# Antibody contacts around a helical lysine of a GIY-YIG domain protein

A lysine on a helix, one turn from a tyrosine, marked this site on a GIY-YIG domain-containing protein from Beijerinckiaceae. Neighbouring strands added hydrophobic and charged side chains, and the binder was an antibody Fv. All interfaces were generated by a model, and every effect on binding was predicted from them rather than measured.

Target: MKGEARKAAIAAYKERKVVGGVYLVRCDASGEVWVGQWTNIETIQARLWFTLRHGASPKKDLLEAWRRHGESHFSFEILEKVDEETSSHFLAAILKERASYWRAKLGANSI

Starting design: VH: EVQLVESGGGLVQPGGSLRLSCAASGFTFQNFQEVWVRQAPGKGLEWVAFIIYGNGNTYYADTMKGRFTISRDNSKNTLYLQMNSLRAEDTAVYYCTRDNLLPPEETVWGQGTLVTVSS VL: DIQMTQSPSSLSASVGDRVTITCSASSSSVFLYWYQQKPGKSPKPWIYRNNTLQSGVPSRFSGSGSGTDFTLTISSLQPEDFATYYCQHDGYGTITFGQGTKVEIK

Numbering runs sequentially along each chain, without an antibody scheme. Binder residues are marked VH or VL, and all others belong to the target.

At the start, target K105 formed a salt bridge with VL D90 and a hydrogen bond with VH Q33. CDR-H2 and CDR-L3 met around target Y101, while CDR-H3 and CDR-L1 covered L106. Each trial was made from the best design so far and compared with it.

## 1. VL V30T/G91P

VL V30 in CDR-L1 grazed I78 and L79, and the backbone of VL G91 in CDR-L3 hydrogen-bonded to Y101. Predicted affinity fell sharply, and the variant could not be placed reliably. Proline restricts the backbone and lacks an amide hydrogen, so it may have distorted CDR-L3, though it was not tested alone.

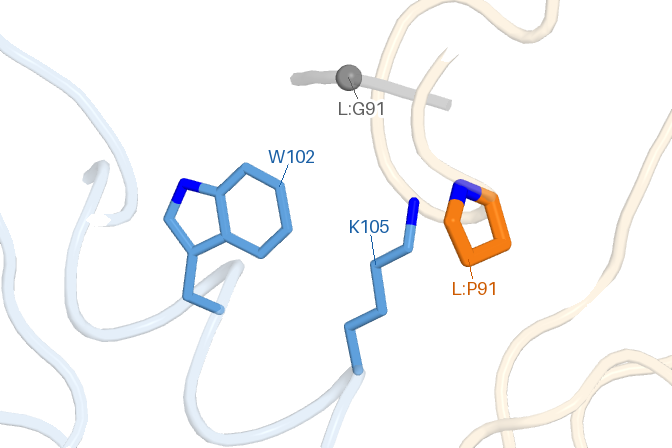
VL G91P overlaid on the earlier pose near W102 and K105, with the old residue gray, the new one orange and target residues blue. These views use one predicted model apiece and draw its polar contacts as dashes; the text follows the consensus of the predictions, so the two can differ.

## 2. VH L101Y/L102A and VL Y92R

In CDR-H3, VH L101 touched K105 and L106, and VH L102 touched V33 and L106. VL Y92 lay against R98 and Y101. The variant was expected to be a much weaker binder. No dependable pose emerged, but alanine would cover less hydrophobic surface, and arginine might be repelled by R98.

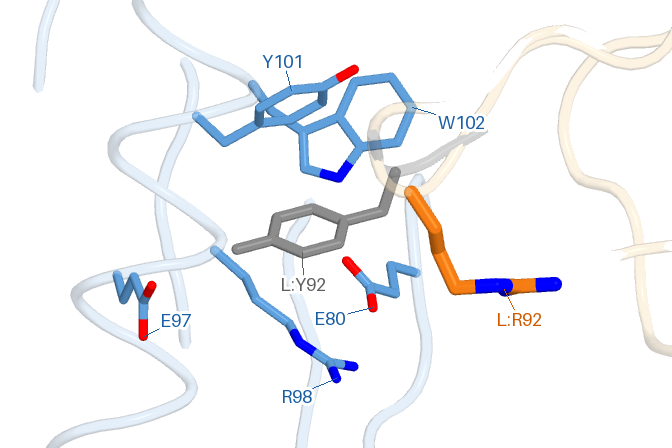
VL Y92R on the earlier pose, with target E80, E97, R98, Y101 and W102.

## 3. VH L102F and VL G93S

VH L102 rested on V33 and L106, while the VL G93 backbone hydrogen-bonded to Y101. Predicted binding was greatly reduced.

In a shifted pose, the phenylalanine reached L24, E77, L79 and L106, and the serine had no lasting contact. VH I52 and VH Y59 lost Y101, and VH L101 lost L106, although VL F31 gained Y101 and VL Y92 gained A104. The new packing apparently did not repay the disturbance along the helix.

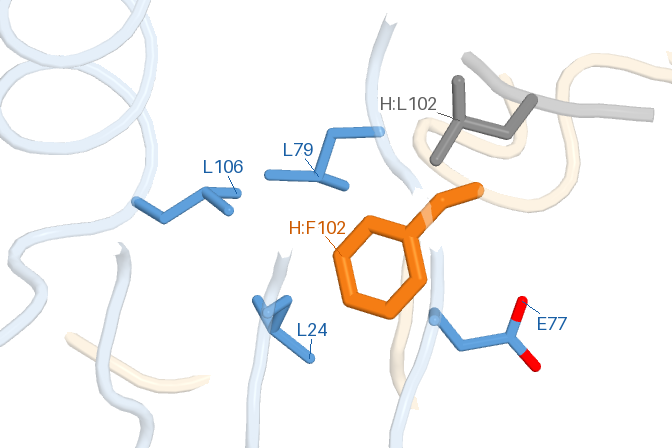
VH L102F with target L24, E77, L79 and L106, the old binder overlaid on the new pose.

## 4. VH P103Y and VL R49Y/G91M

The backbones of VH P103 and VL G91 hydrogen-bonded to R26 and Y101, respectively, and VL R49 in CDR-L2 formed a salt bridge with E77. Predicted affinity decreased steeply, leaving the pose uncertain. Tyrosine could not replace arginine's charge, and methionine may have crowded a position that had held no side chain.

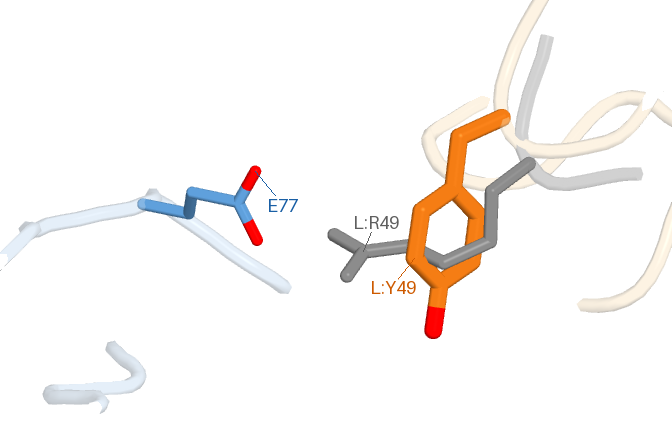
VL R49Y on the earlier pose, beside target E77.

## 5. VH P103S and VL V30F/Y92E

VH P103 bonded to R26 through its backbone, VL V30 brushed I78 and L79, and VL Y92 contacted R98 and Y101. A large fall in predicted affinity followed.

The binder moved, bringing the phenylalanine to R98 and the glutamate to A104, with the serine left free. Despite new contacts with L24, R26 and G107, VH L102 lost V33, and VH I52 and VH Y59 again lost Y101. As in trial 3, pulling away from that tyrosine may have been costly.

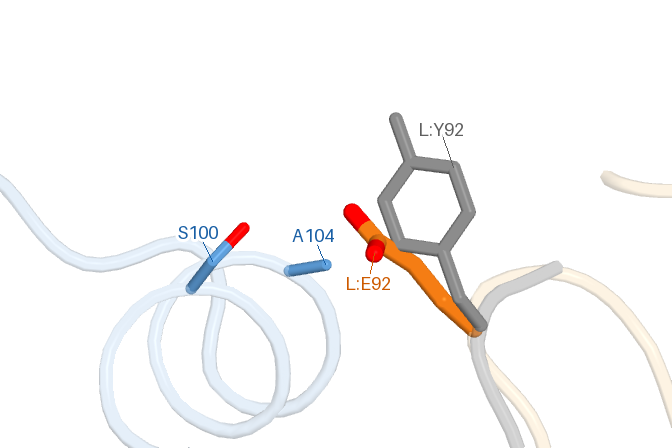
VL Y92E with target S100 and A104, the old binder overlaid on the new pose.

## 6. VH N31D/G54H and VL Y92R

VH N31 in CDR-H1 hydrogen-bonded to the L106 backbone, VH G54 in CDR-H2 bonded backbone to backbone with A104, and VL Y92 leaned on R98 and Y101. Predicted binding was strongly reduced, with no trustworthy placement. Histidine may have been too bulky so near the helix, or the loss of the aromatic ring at VL 92 may have mattered.

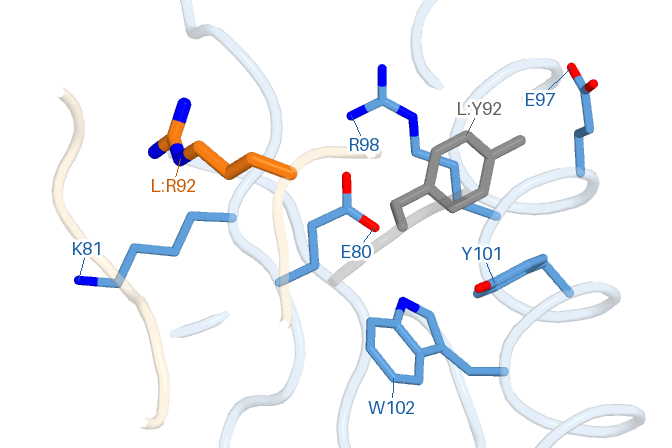
VL Y92R on the earlier pose, with target E80, K81, E97, R98, Y101 and W102.

## 7. VH L101I and VL F31Y/G91E

VH L101 touched K105 and L106, VL F31 sat among L79, W102 and L106, and VL G91 bonded to Y101. Predicted affinity fell far below that of the start. The pose was unresolved, but burying a hydroxyl in the hydrophobic patch or fitting glutamate into a glycine's space could each have contributed.

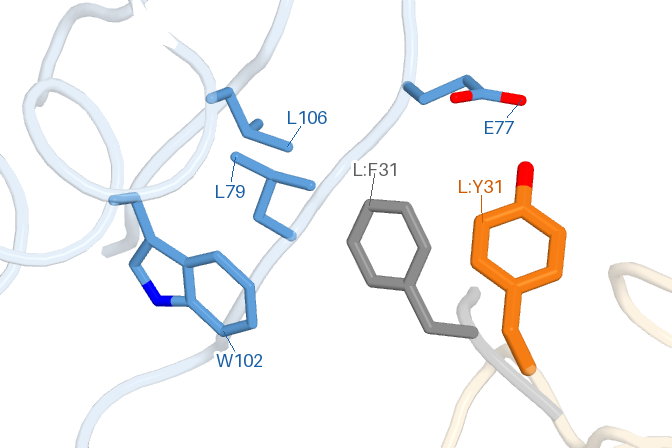
VL F31Y on the earlier pose, with target E77, L79, W102 and L106.

## 8. VH I52Y/N55S/P103D

In CDR-H2, VH I52 lay across Y101 and K105, and VH N55 touched A104. The VH P103 backbone bonded to R26. This combination was expected to be a far weaker binder, and its position on the target was unclear. One possibility was that tyrosine overfilled the isoleucine's space.

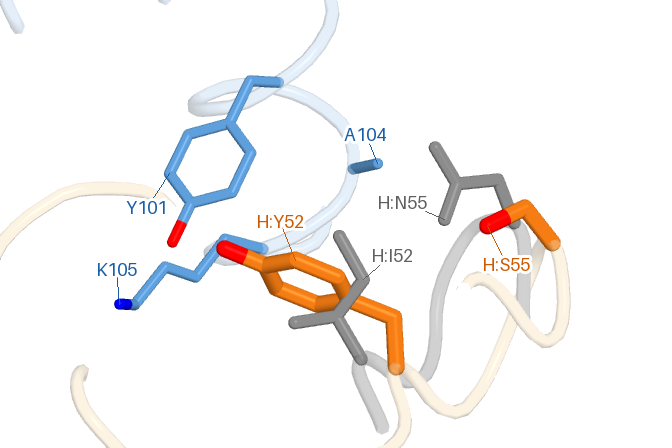
VH I52Y/N55S on the earlier pose, with target Y101, A104 and K105.

## 9. VH G54A/N55D

Both residues met A104, VH G54 through a backbone hydrogen bond and VH N55 through packing. Predicted affinity rose, and this variant became the best design so far.

The alanine and aspartate both rested against A104, and the backbone bond was no longer seen. A methyl group may have suited this small nonpolar surface, while aspartate may have complemented the positive charge along the helix. Neither mutation was isolated, and both were carried forward.

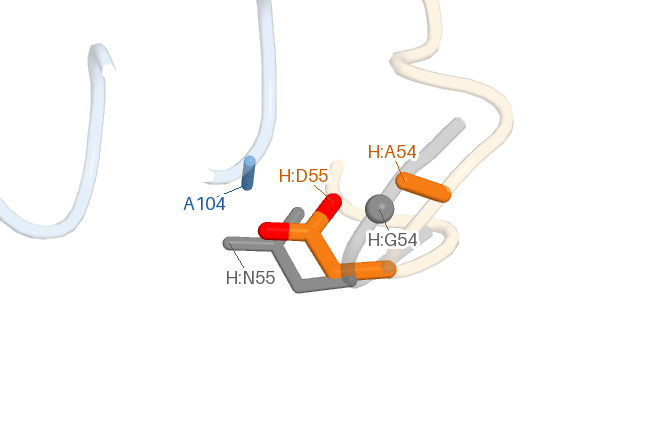
VH G54A/N55D beside target A104.

## 10. VH I52T and VL R49T/D90N

VH I52 now touched A104 as well as Y101 and K105, while VL R49 paired with E77 and VL D90 with K105. Predicted affinity decreased greatly, and no reliable complex was obtained. Removing the binder's charge from both salt bridges was a plausible cause, perhaps compounded by the smaller, more polar side chain at VH 52.

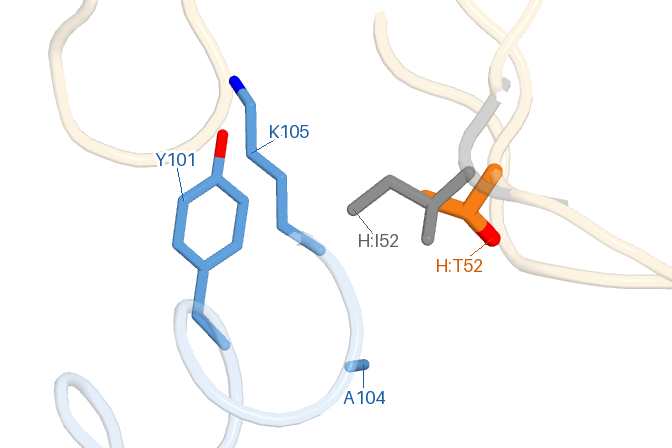
VH I52T on the earlier pose, with target Y101, A104 and K105.

## 11. VH Y59S and VL N50L/Y92Q

VH Y59 touched Y101, and VL N50 had no persistent partner. VL Y92 lay against R98 and Y101 and now also hydrogen-bonded to E97. Predicted binding was severely reduced. Although the pose was too uncertain to interpret, stripping both aromatic rings from around Y101 offered a likely explanation.

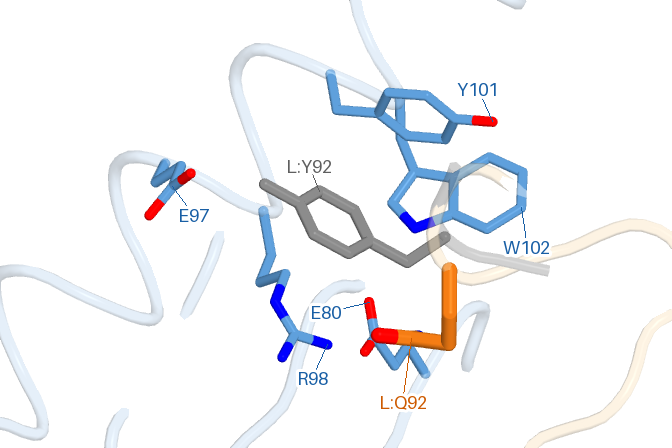
VL Y92Q on the earlier pose, with target E80, E97, R98, Y101 and W102.

## 12. VH E105K and VL N50T/Y92F

Neither VH E105 in CDR-H3 nor VL N50 consistently reached the target, whereas VL Y92 bonded to E97 and contacted R98 and Y101. Predicted binding was essentially unchanged, and the mutations were not kept.

The lysine and threonine stayed unengaged. Phenylalanine lost the hydrogen bond but lay against E97, R98 and Y101, suggesting that the ring mattered more than its hydroxyl.

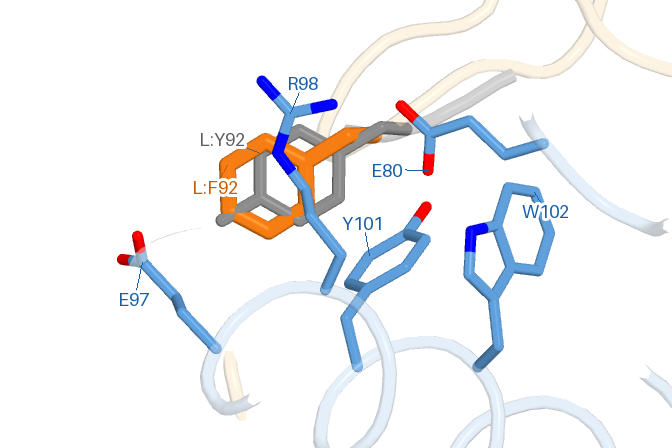
VL Y92F with target E80, E97, R98, Y101 and W102.

## 13. VH I52L and VL S28P/Y92K

VH I52 contacted Y101, A104 and K105, VL S28 in CDR-L1 skimmed L79 and K81, and VL Y92 engaged E97, R98 and Y101. Predicted affinity fell steeply.

Leucine kept the same partners, and CDR-H2 gained contact with G107 and a backbone bond to A104. However, the lysine only grazed E80, R98 and Y101, VL G91 lost its bond to Y101, and VL F31 lost L106. The damage therefore seemed to lie mainly on the VL side.

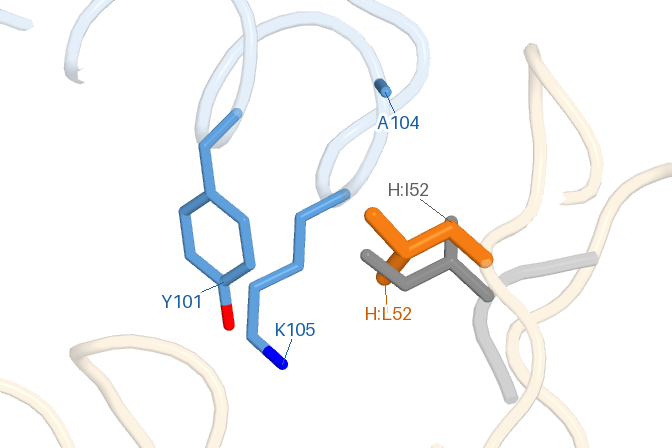
VH I52L with target Y101, A104 and K105.

## 14. VH I52W and VL V30L/R49S

VH I52 sat against Y101, A104 and K105, VL V30 lightly touched I78 and L79, and VL R49 paired with E77. The result was expected to be a much weaker binder and had no settled pose. Tryptophan may have crowded the helix, while serine could not maintain the salt bridge.

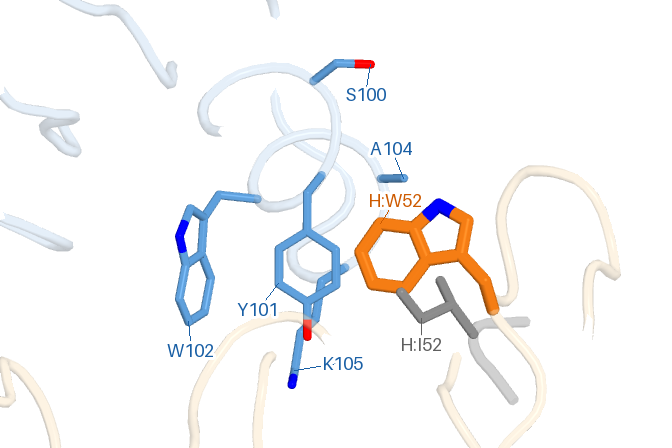
VH I52W on the earlier pose, with target S100, Y101, W102, A104 and K105.

## 15. VH F50L/I52W/L101N

VH F50 in CDR-H2 touched Y101, VH I52 spanned Y101, A104 and K105, and VH L101 covered K105 and L106. There was a large decrease in predicted affinity, with no credible placement. Besides tryptophan's bulk, possible causes included the loss of a ring beside Y101 and a polar amide facing L106.

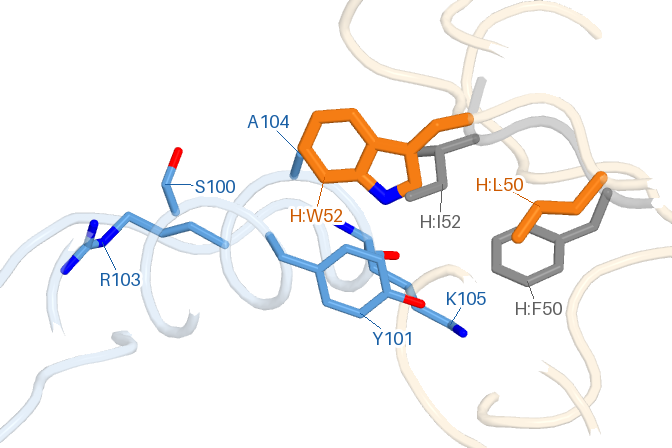
VH F50L/I52W on the earlier pose, with target S100, Y101, R103, A104 and K105.

## 16. VH Y59R and VL S28T

VH Y59 rested on Y101, while VL S28 made only glancing contact with L79 and K81. Predicted binding was heavily reduced, and the geometry remained uncertain. Since the VL mutation was conservative and peripheral, exchanging the aromatic ring for a flexible, charged side chain was the likelier cause.

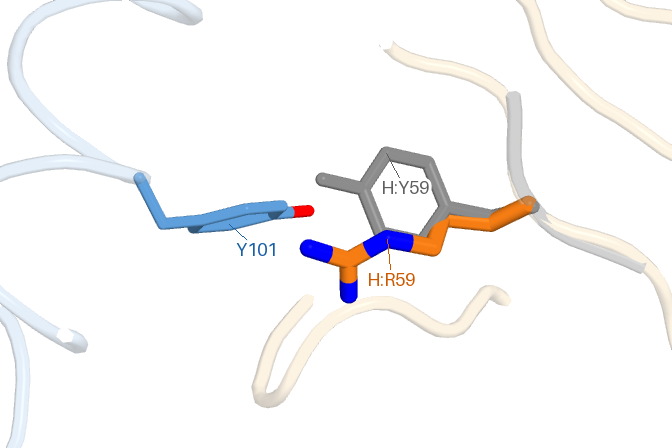
VH Y59R on the earlier pose, beside target Y101.

## 17. VH Y53Q/D99N/P103S

VH Y53 in CDR-H2 and VH D99 in CDR-H3 had no stable target contact, and VH P103 now lay against R26. Predicted affinity increased, and the mutations were kept.

None of the new residues touched the target consistently, so the contacts did not explain the gain. An effect on loop shape or charge was possible. VH P103S had also appeared in trial 5, which suggested that the fall there owed more to the VL mutations.

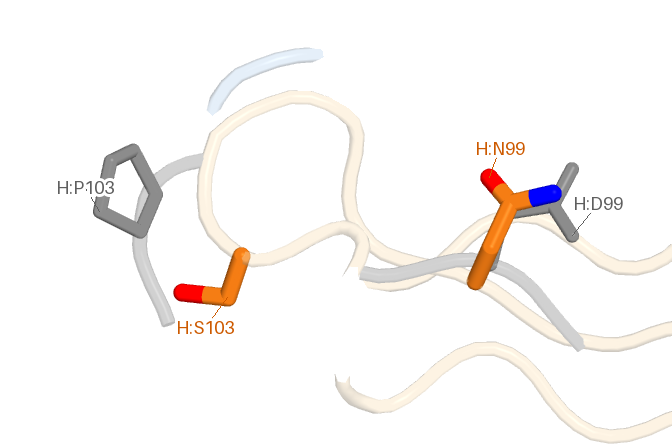
VH D99N/P103S, with the old binder overlaid on the new pose and no target residue near enough to draw.

## The resulting design and what the target favored

The best design overall came from trial 17. It carried VH Y53Q/G54A/N55D/D99N/P103S with VL unchanged, had a confidently modelled interface, and was expected to be a stronger binder than the start.

Final design: VH: EVQLVESGGGLVQPGGSLRLSCAASGFTFQNFQEVWVRQAPGKGLEWVAFIIQADGNTYYADTMKGRFTISRDNSKNTLYLQMNSLRAEDTAVYYCTRNNLLSPEETVWGQGTLVTVSS VL: DIQMTQSPSSLSASVGDRVTITCSASSSSVFLYWYQQKPGKSPKPWIYRNNTLQSGVPSRFSGSGSGTDFTLTISSLQPEDFATYYCQHDGYGTITFGQGTKVEIK

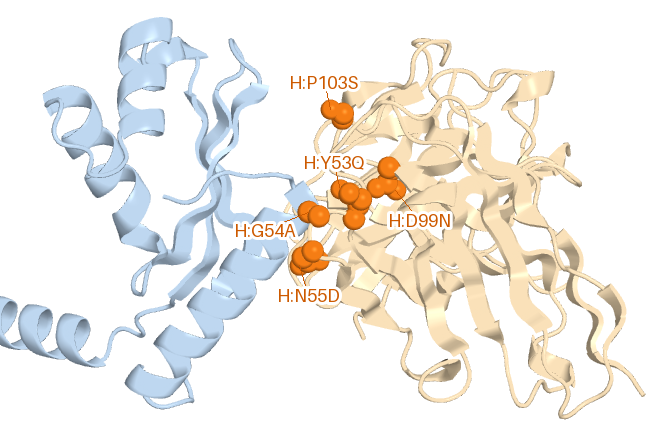
The whole final complex, with the target pale blue, the binder pale orange and side chains that differ from the start as orange spheres.

Because every trial combined mutations, preferences at single positions remained inferences. The predictions favored keeping target Y101 enclosed by aromatic rings at VH 59 and VL 92, a medium aliphatic side chain at VH 52, and glycines at VL 91 and VL 93 that offered backbone hydrogen bonds. Either tyrosine or phenylalanine appeared to serve at VL 92.

Around K105, the favored designs kept an acid at VL 90 and a hydrogen-bonding glutamine at VH 33, and they paired E77 with arginine at VL 49. Leucines at VH 101 and VH 102, together with phenylalanine at VL 31, covered the hydrophobic patch of V33, L79, W102 and L106.

Predicted gains came at the margins, from alanine and aspartate together beside A104 and from polar residues at loop positions with little target contact. The predictions disfavored combinations that removed the salt bridges, replaced the CDR-L3 glycines, put a large ring at VH 52, or exchanged the aromatic neighbours of Y101 for nonaromatic side chains.